Side chain swaps in a minibinder against a Paenibacillus DUF7674 protein

The target was a DUF7674 domain-containing protein from Paenibacillus: MTHLQEEWEHLMLARLEDRFPVFDHVYELDDDLVYVRYGGFGSFVQAVIHLATHGSEIEDSLHIQIIKSAYTDRRRLEQELRRIFQFVEELFQDSDERTRDILNCCIFEALMGSKTAEKVLFQYVSAEIAAYYKSIHW

The starting binder had 84 residues: MSEEEIRELIREVIRLEEIVRAIFREFLSEVLPLIRNAPDEEEREFYRDLYNIFFSLRIRTRRFLKEIFDALLEIYIILKRRNQ

Computed backbone of the complex, before any changes:
């Protein structure tokens, strides 16, 4: 059981590795805990959505300022959102319950309670994922 | 404060998030049958109001813990960059 859990953790970390260069640059997390790494990714998703919907109108933390400098035009933000939600689709297709928990706890729950963020989610994901997300929140 | 100490605090926030999620899952497991099996609409609406109160609390609690997590991540990023 312990080595099967460790194998899953290594696969999940490898799945995210080198996939999002801006995330890798800003969130240099040398932590091998899956929930820490994916928690950081959830924060990155929130930041990209924030920039895509609100621009630079609100005073931002250091990591938001760094992310903002990487996305100098809206086309790049939209491309990153497409890549993010393609990755979400890949996680959703994995039938492993632990992978589903990561998706729920680190990504979907980061968006929960923001109508603006949920609107972006529903714009980019399949109807199946949108239905699944809505079933969590009732 | 060291990078390792910050990493351990981040791990503690993750553990706390797990506990909070378990509490809300337990509440949901109790209230959802009450909504489904309510004998009339007045009682059903009472349980829906309870659900909405707890859902609002879940959202606020998640945001609070996420703010702590994000603050610790920012400190970690600052320390990593200064040590390079």
């Amino acid at each position: 059981m312990t080595h099967l859990q460790e194998e899953w953790e290594h696969l999940m970390l490898a799945r995210l590795e080198d996939r999002f260069p801006v995330f890798d640059h800003v969130y240099e997390l040398d932590d091998d805990l899956v929930y820490v790494r994916y928690g950081g990714f959830g924060s990155f998703v929130q930041a990209v959505i924030h920039l895509a919907t609100h621009g630079s109108e609100i005073e931002d933390s250091l990591h938001i300022q760094i992310i903002k400098s990487a996305y100098t035009d809206r086309r790049r933000l939209e491309q990153e959102l497409r890549r993010i939600f393609q990755f979400v689709e890949e996680l959703f297709q994995d039938s492993d319950e632990r992978t589903r928990d990561i998706l729920n706890c680190c990504i979907f729950e980061a968006l929960m309670g923001s109508k603006t963020a949920e609107k972006v989610l529903f714009q980019y994901v399949s109807a199946e994922i949108a239905a699944y997300y809505k079933s969590i929140h009732w | 404060m060291s990078e390792e100490e910050i990493r351990e605090l981040i791990r503690e926030v993750i553990r706390l998030e797990e506990i909070v999620r378990a509490i809300f899952r337990e509440f949901l497991s109790e209230v959802l049958p009450l909504i489904r099996n309510a004998p009339d609409e007045e009682e059903r609406e009472f349980y829906r109001d309870l659900y909405n109160i707890f859902f609002s609390l879940r959202i606020r609690t998640r945001r609070f813990l996420k703010e702590i997590f994000d603050a610790l991540l920012e400190i970690y990023i600052i320390l990593k960059r200064r040590n390079q």

Every structure and effect described here came from computational prediction, not from measurement.

The first step combined p.Lys66Leu, p.Tyr76Arg and p.Ile77Met in the binder's second helix and, compared with the starting design, was predicted to reduce affinity. Lys66 had hydrogen bonded to target Ser43 and the Gly39 backbone, Tyr76 had rested on target Leu29, and Ile77 on target Val26 and Tyr27. The variant could not be placed reliably, so its contacts were unknown and no single swap could be blamed. The starting design remained the baseline, the design on which the next step was built.

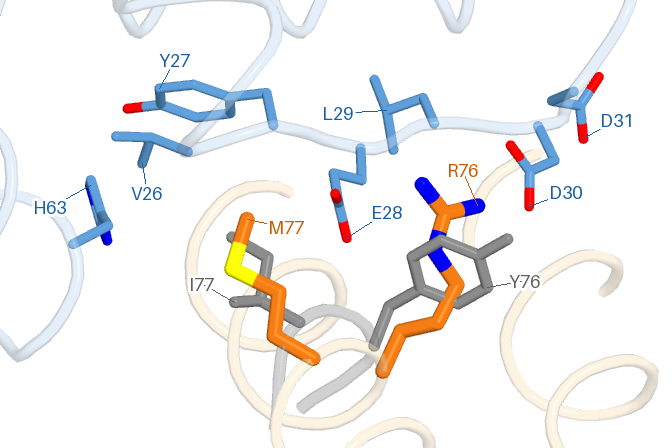
The swaps p.Ile77Met and p.Tyr76Arg, laid onto the earlier pose near target Val26, Tyr27 and Leu29, with old side chains gray, new ones orange and target residues blue. These views use one predicted model apiece and draw its polar contacts as dashes; some don't hold up in repeat predictions, and the text doesn't count them.

In step two, p.Leu32Lys in the first helix, with p.Tyr51Phe and p.Ile78Val in the second, appeared inconsequential for predicted binding. Binder positions 32 and 51 both lost their hold on target Trp138, while the smaller Val78 still reached target Leu62. Elsewhere, binder Arg21 gained a salt bridge to target Asp101 and binder Lys80 met target Glu28, which may have offset the losses. The swaps were not kept.

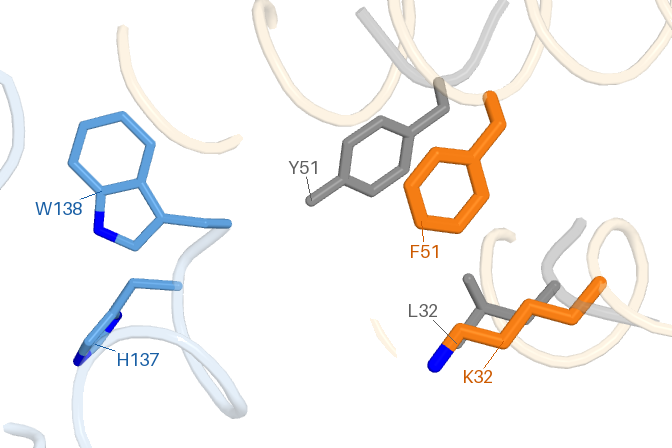
The swaps p.Tyr51Phe and p.Leu32Lys with target His137 and Trp138.

With p.Arg58Pro, step three, affinity was expected to decrease. Arg58 had formed a salt bridge with target Glu109, and the variant had no dependable pose. Proline removes the charge and lacks the amide hydrogen that a helix uses, so it may also have distorted the second helix. The baseline stood.

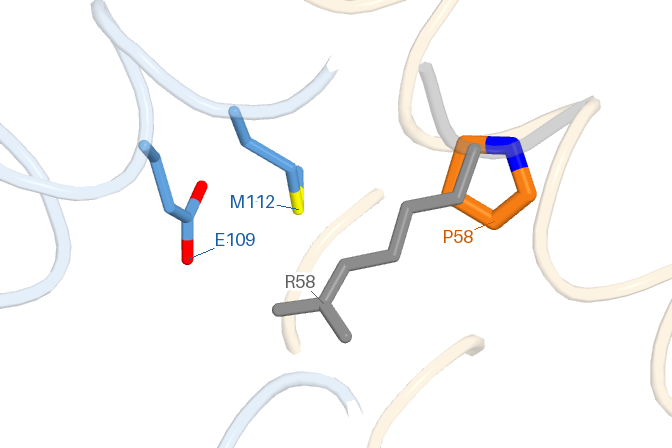
The swap p.Arg58Pro, laid onto the earlier pose beside target Glu109 and Met112.

In step four, the modelled grip of the p.Arg7Lys, p.Tyr51Trp and p.Arg81Tyr variant neither tightened nor loosened appreciably. Arg7, early in the first helix, had bonded to target Asp31 and the Asp30 backbone. Tyr51 had lain against target Trp138, and Arg81 had engaged target His25 and Ile66. The variant's placement was uncertain, which made this weak evidence that the swaps were tolerated, and none was kept.

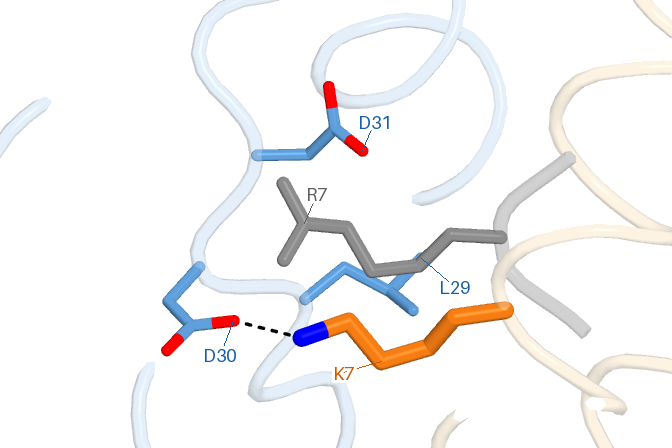
The swap p.Arg7Lys with target Leu29, Asp30 and Asp31.

In step five, p.Tyr76Asn was predicted to strengthen binding. Late in the second helix, the tyrosine ring had leaned on target Leu29, whereas asparagine hydrogen bonded to the backbone of target Tyr27. A small neutral amide plausibly suited the accessible backbone there. Further contacts appeared between binder Ile14, Tyr51 and Lys80 and target Val36, His137 and Glu28, respectively, while binder Arg63 lost its bond to target Gly113. This variant became the baseline.

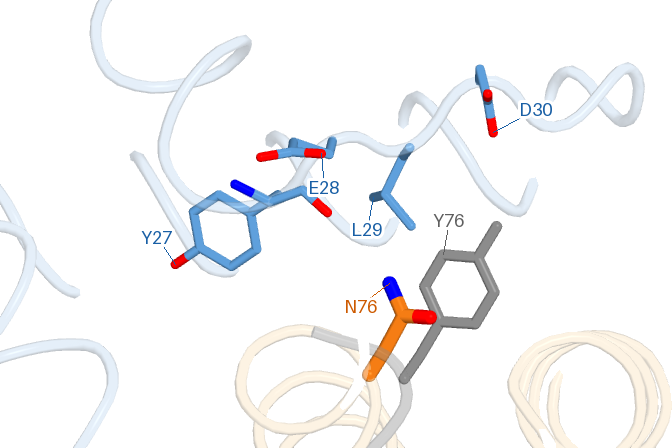
The swap p.Tyr76Asn with target Tyr27, Glu28, Leu29 and Asp30.

Step six joined p.Glu18Arg, p.Tyr51His and p.Arg58Lys and was predicted to enhance affinity over the baseline. In the first helix, Glu18 had made no lasting contact, but Arg18 lay against target Tyr35, as a long cationic side chain often does with an aromatic ring. Binder position 51 traded a hydrogen bond to target His137 for packing against Trp138. Lys58 only grazed target Glu109, which now formed a salt bridge with binder Arg21. The credit could not be divided, and all three swaps were carried forward.

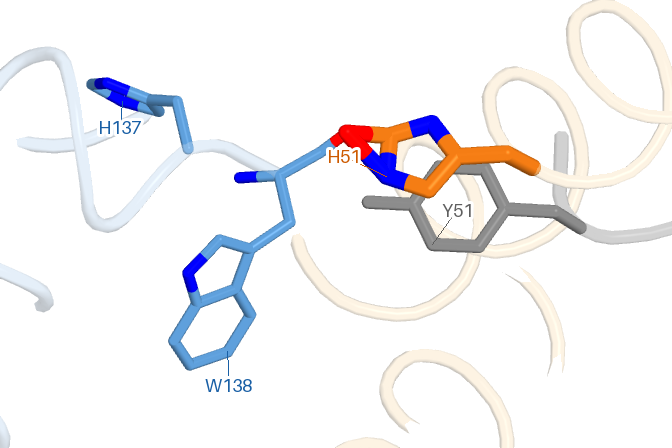
The swap p.Tyr51His with target His137 and Trp138.

In step seven, p.Asn76Asp appeared highly detrimental to predicted binding. In this baseline Asn76 only brushed target Tyr27 and Leu29, and Asp76 brushed target Glu28 and Leu29. Binder Ile77 came away from target Tyr27, although binder Lys80 gained a bond to the target's Glu28 backbone. Since the two side chains are nearly the same shape, the likely cause was the negative charge, placed beside a target loop carrying Glu28, Asp30 and Asp31. Asn76 stayed.

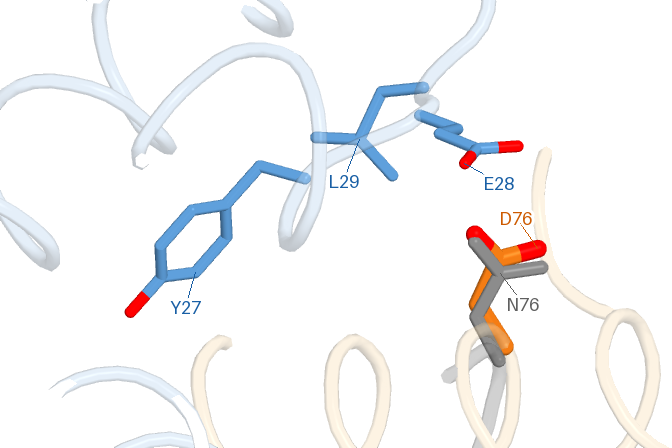
The swap p.Asn76Asp with target Tyr27, Glu28 and Leu29.

With p.Arg63Phe, step eight, affinity was expected to fall sharply. Arg63, midway along the second helix, had only skimmed target Gly113, and phenylalanine found no stable partner, while binder Glu74 gained contacts with target Ser61 and His63. These changes did not explain so large a loss. The swap was dropped.

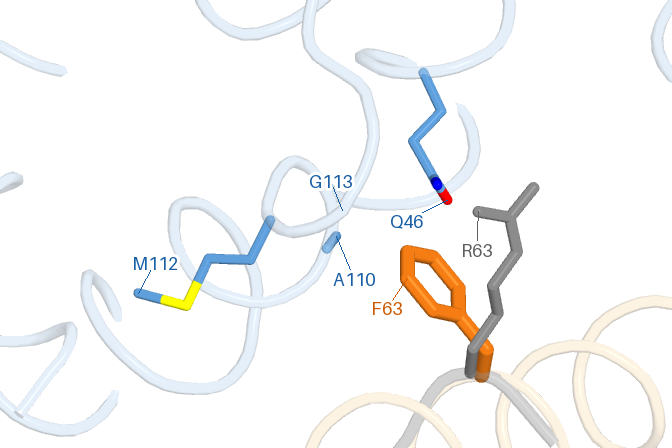
The swap p.Arg63Phe with target Gln46, Ala110, Met112 and Gly113.

In step nine, the modelled grip of the p.Glu17Arg, p.Leu28Glu and p.Glu74Pro variant loosened greatly. In the first helix, Glu17 and Leu28 had been in marginal contact with target Cys105 and Trp138, respectively. In the second, Glu74 had sat against target Ser61 and Leu62 and hydrogen bonded to the backbone of Leu62 and His63. No reliable pose emerged. Proline could not supply those bonds and might have bent the helix, but its effect was not isolated. The baseline was unchanged.

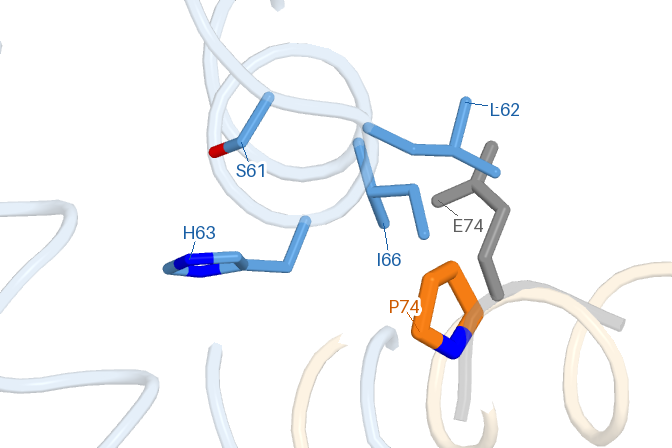
The swap p.Glu74Pro with target Ser61, Leu62, His63 and Ile66.

In step ten, p.Ile14Phe, p.Arg62Asn and p.Glu74Met together were predicted to weaken binding severely. Phe14, in the first helix, kept the contacts of isoleucine with target Tyr35 and Val36. Arg62, in the second, had made a salt bridge to target Glu109 and a bond to the Cys105 backbone, whereas Asn62 offered only a hydrogen bond to Glu109. Met74 nestled against target Leu62, His63 and Ile66 without the former backbone bonds, suggesting that nonpolar contact might be a poor substitute for them. None was kept.

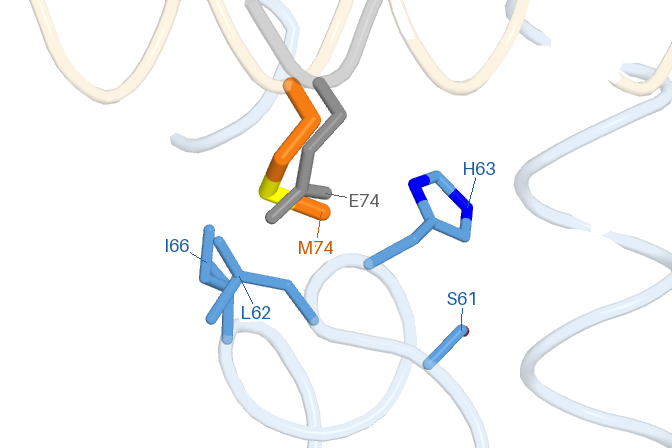
The swap p.Glu74Met with target Ser61, Leu62, His63 and Ile66.

Step eleven, p.Ile59Glu, was predicted to roughly preserve the baseline's affinity. Ile59, in the second helix, had touched target Met112, while glutamate made no consistent contact. Several polar links elsewhere disappeared, and binder Lys66 gained a hydrogen bond to target Gln46. The hydrophobic contact at position 59 thus seemed dispensable, but the swap brought no gain and was not kept.

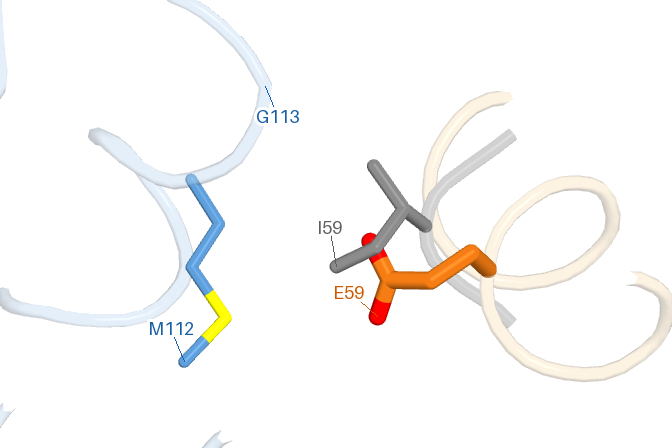
The swap p.Ile59Glu with target Met112 and Gly113.

In step twelve, p.Arg11Asn, p.Arg62Val and p.Arg81Gln appeared very harmful to predicted binding. Asn11, in the first helix, still met target Leu33 but lacked the arginine's salt bridges to target Asp31 and Asp32. Val62 lost touch with target Cys105 and Glu109, and Gln81 scarcely reached target Ile66. Removing three positive charges facing a largely acidic surface was a plausible cause, though their shares were unknown. The baseline held.

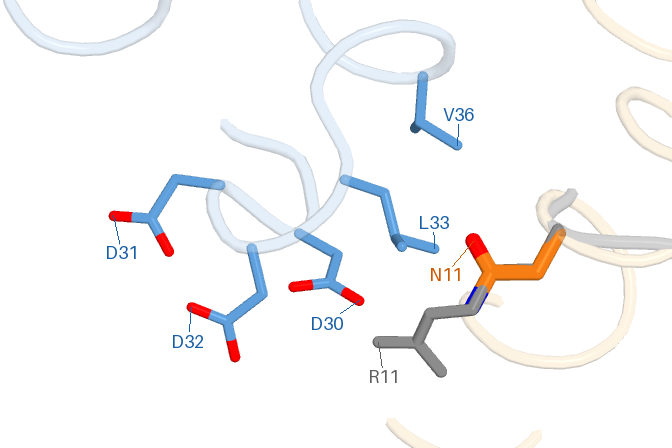
The swap p.Arg11Asn with target Asp31, Asp32, Leu33 and Val36.

With p.Arg62Asn alone, step thirteen, affinity was expected to stay about the same. The salt bridge to target Glu109 dwindled to a slight touch, and the bond to the target's Cys105 backbone vanished. A well-connected residue was therefore not necessarily essential. By inference, the loss in step ten owed more to its other swaps, or to the combination. Arg62 was retained.

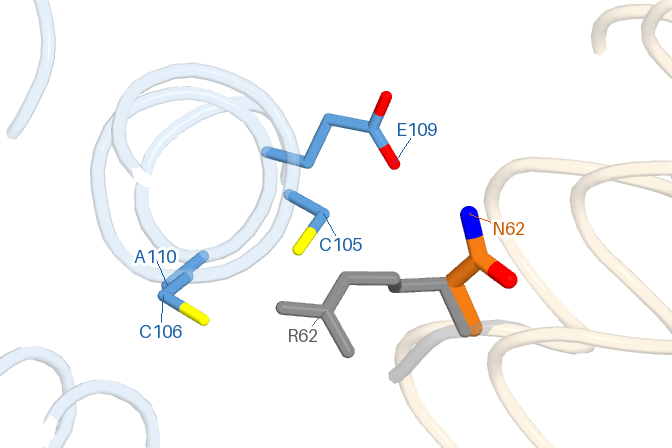
The swap p.Arg62Asn with target Cys105, Cys106, Glu109 and Ala110.

In step fourteen, the modelled grip of the p.Lys58Arg, p.Ile77Trp and p.Ile78His variant loosened. Arg58 regained its salt bridge to target Glu109. However, Trp77 left the isoleucine's site on target Val26 and Tyr27 for Ile66, which binder Arg81 no longer contacted, and His78 hardly reached target Leu62. The rings may have fitted this nonpolar patch less well than the branched isoleucines. All three swaps were discarded.

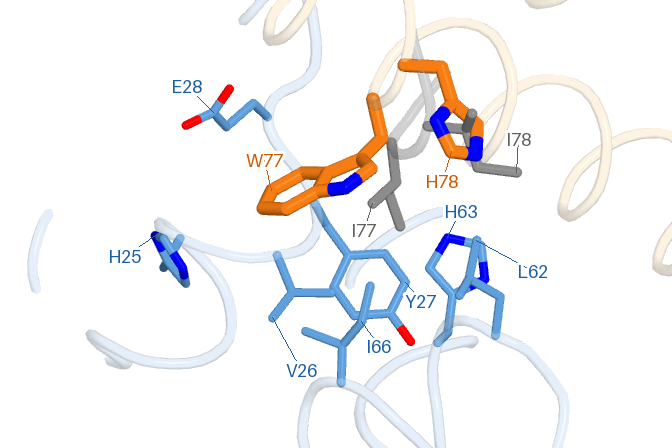
The swaps p.Ile77Trp and p.Ile78His with target Val26, Tyr27, Leu62 and Ile66.

In step fifteen, p.Arg15Trp, p.Arg62Trp and p.Glu74Ser were predicted to weaken binding greatly. Position 15, in the first helix, had no lasting target contact before or after. Trp62 lay against target Glu109 and bonded to its backbone, but could not form a salt bridge. Ser74 still touched target Leu62 but lost the bonds to the Leu62 and His63 backbone. Once again a large loss accompanied removal of the acid at binder position 74, though never as a lone swap. The baseline stood.

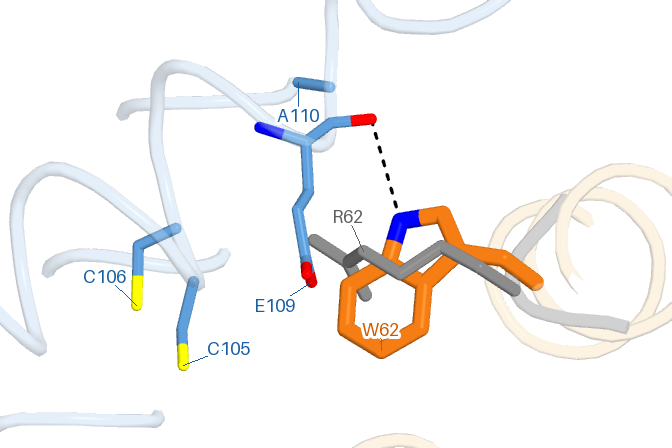
The swap p.Arg62Trp with target Cys105, Cys106, Glu109 and Ala110.

Step sixteen combined p.Ile14Met, p.Glu74Asp and p.Gln84Arg and was predicted to enhance affinity over the baseline. Met14 kept contact with target Val36 but not Tyr35. Asp74 preserved the bonds to the backbone of target Leu62 and His63 and added a hydrogen bond to His63, so a shorter carboxylate could apparently still serve that site. At the binder's tail, where Gln84 had no regular partner, Arg84 formed a salt bridge with target Glu28. Any of these could have contributed, and all three entered the baseline.

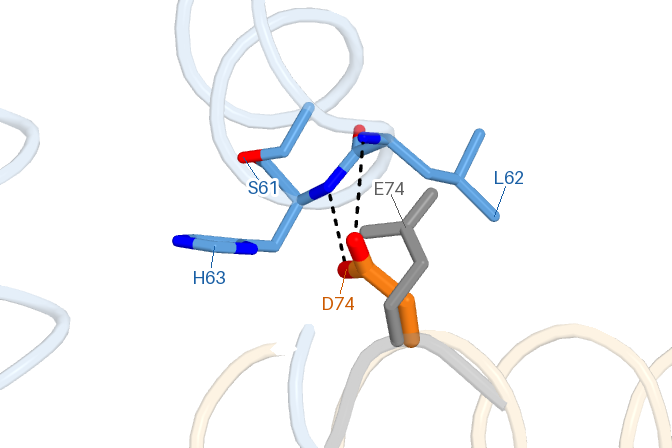
The swap p.Glu74Asp with target Ser61, Leu62 and His63.

In step seventeen, p.Glu17Arg appeared beneficial to predicted binding. Glu17 had grazed target Cys105, and Arg17 made only light contact with target Gly39, Cys105 and Cys106. Binder Arg62 gained bonds to the backbone of target Glu109 and Met112, and binder His51 settled on target Trp138, while binder Arg25 and Phe55 lost contacts. The direct contacts explained little, but reversing a charge near an acidic region of the target may have helped. The swap was kept, and it showed that a member of a losing group, as in step nine, could help when tried alone on another baseline.

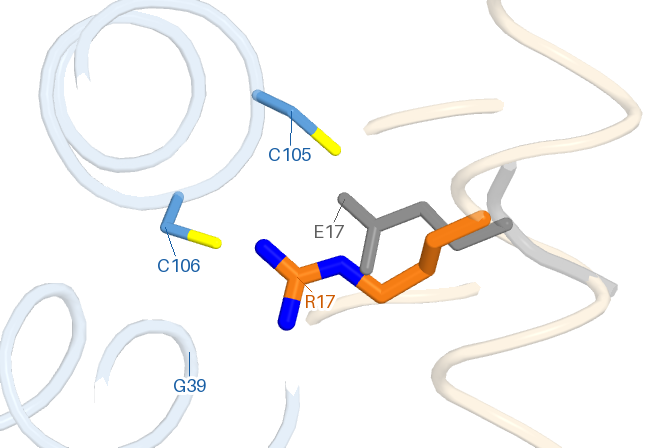
The swap p.Glu17Arg with target Gly39, Cys105 and Cys106.

With p.Arg21Glu, p.Leu32Lys and p.Ile77Leu, step eighteen, affinity was expected to decrease. Arg21, in the first helix, had formed salt bridges with target Asp101 and Glu109. Glu21 still touched target Cys105 but brought a like charge close to Glu109, which now paired with binder Arg17 and Arg62. Lys32 had only a faint hold on target Trp138, as did Leu77 on target Val26 and Ile66. Repulsion and looser packing could both have mattered, and the swaps were dropped.

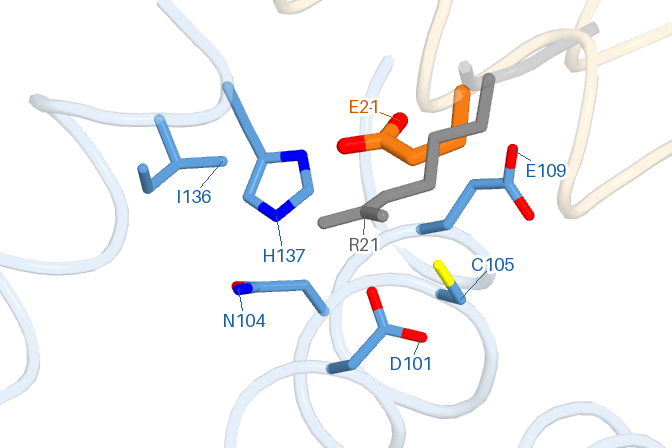
The swap p.Arg21Glu with target Asp101, Cys105 and Glu109.

In step nineteen, the modelled grip of the p.Arg25Glu, p.Phe69Met and p.Arg81Glu variant loosened. Position 25, in the first helix, exchanged a slight contact with target Asp101 for one with Ile136. In the second helix, Phe69 had covered target Gly39 and Gly40, whereas Met69 reached only Gly39, and Glu81 lost the arginine's contact with target Ile66. Glycines leave a flat surface that may suit a ring, but the two charge reversals could equally have caused the loss. The baseline was retained.

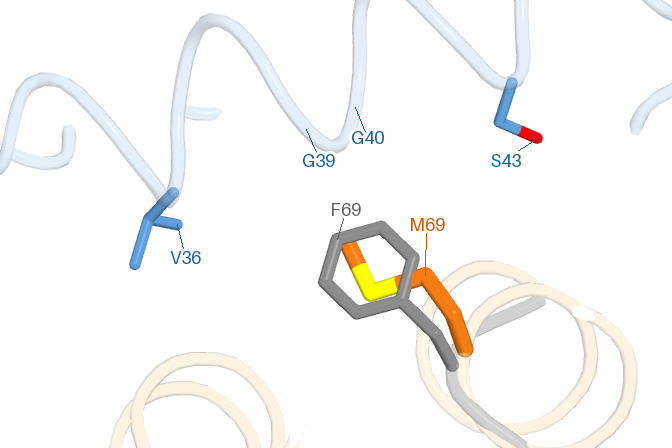
The swap p.Phe69Met with target Val36, Gly39, Gly40 and Ser43.

The best design was the baseline from step seventeen, predicted to bind far better than the start. It carried p.Ile14Met, p.Glu17Arg, p.Glu18Arg, p.Tyr51His, p.Arg58Lys, p.Glu74Asp, p.Tyr76Asn and p.Gln84Arg. Its interface was modelled with confidence, although the salt bridge from binder Arg84 did not persist in it.

Its sequence was: MSEEEIRELIREVMRLRRIVRAIFREFLSEVLPLIRNAPDEEEREFYRDLHNIFFSLKIRTRRFLKEIFDALLDINIILKRRNR

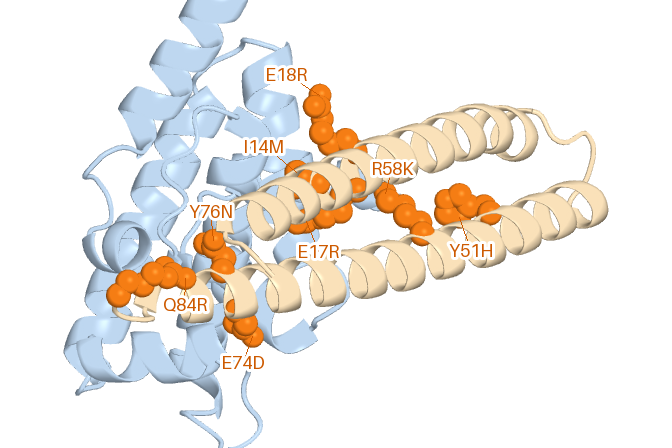
The whole final complex, with the target pale blue, the binder pale orange and side chains that differ from the start as orange spheres.

Overall, the predictions favored positive side chains on the binder's first helix, with Arg7 facing target Asp30 and Asp31, Arg21 facing target Asp101 and Glu109, and further arginines at 11, 17 and 18. On the second helix they favored a carboxylate at 74 for the backbone of target Leu62 and His63, and a small neutral amide at 76 for the backbone of target Tyr27. Of the swaps kept, only those giving Asn76 and Arg17 were tested alone. The favored packing set binder Phe69 over target Gly39 and Gly40, binder Leu73, Ile77 and Ile78 against target Val26, Tyr27, Leu29 and Leu62, and binder Leu32, His51 and Phe55 around target Trp138.

The predictions tolerated glutamate at binder position 59 and asparagine at 62, but disfavored aspartate at 76, phenylalanine at 63 and proline at 58. Less certainly, because the swaps came in groups, they argued against removing the acid at 74, replacing the isoleucine at 77, and neutralizing or reversing several interface arginines at once.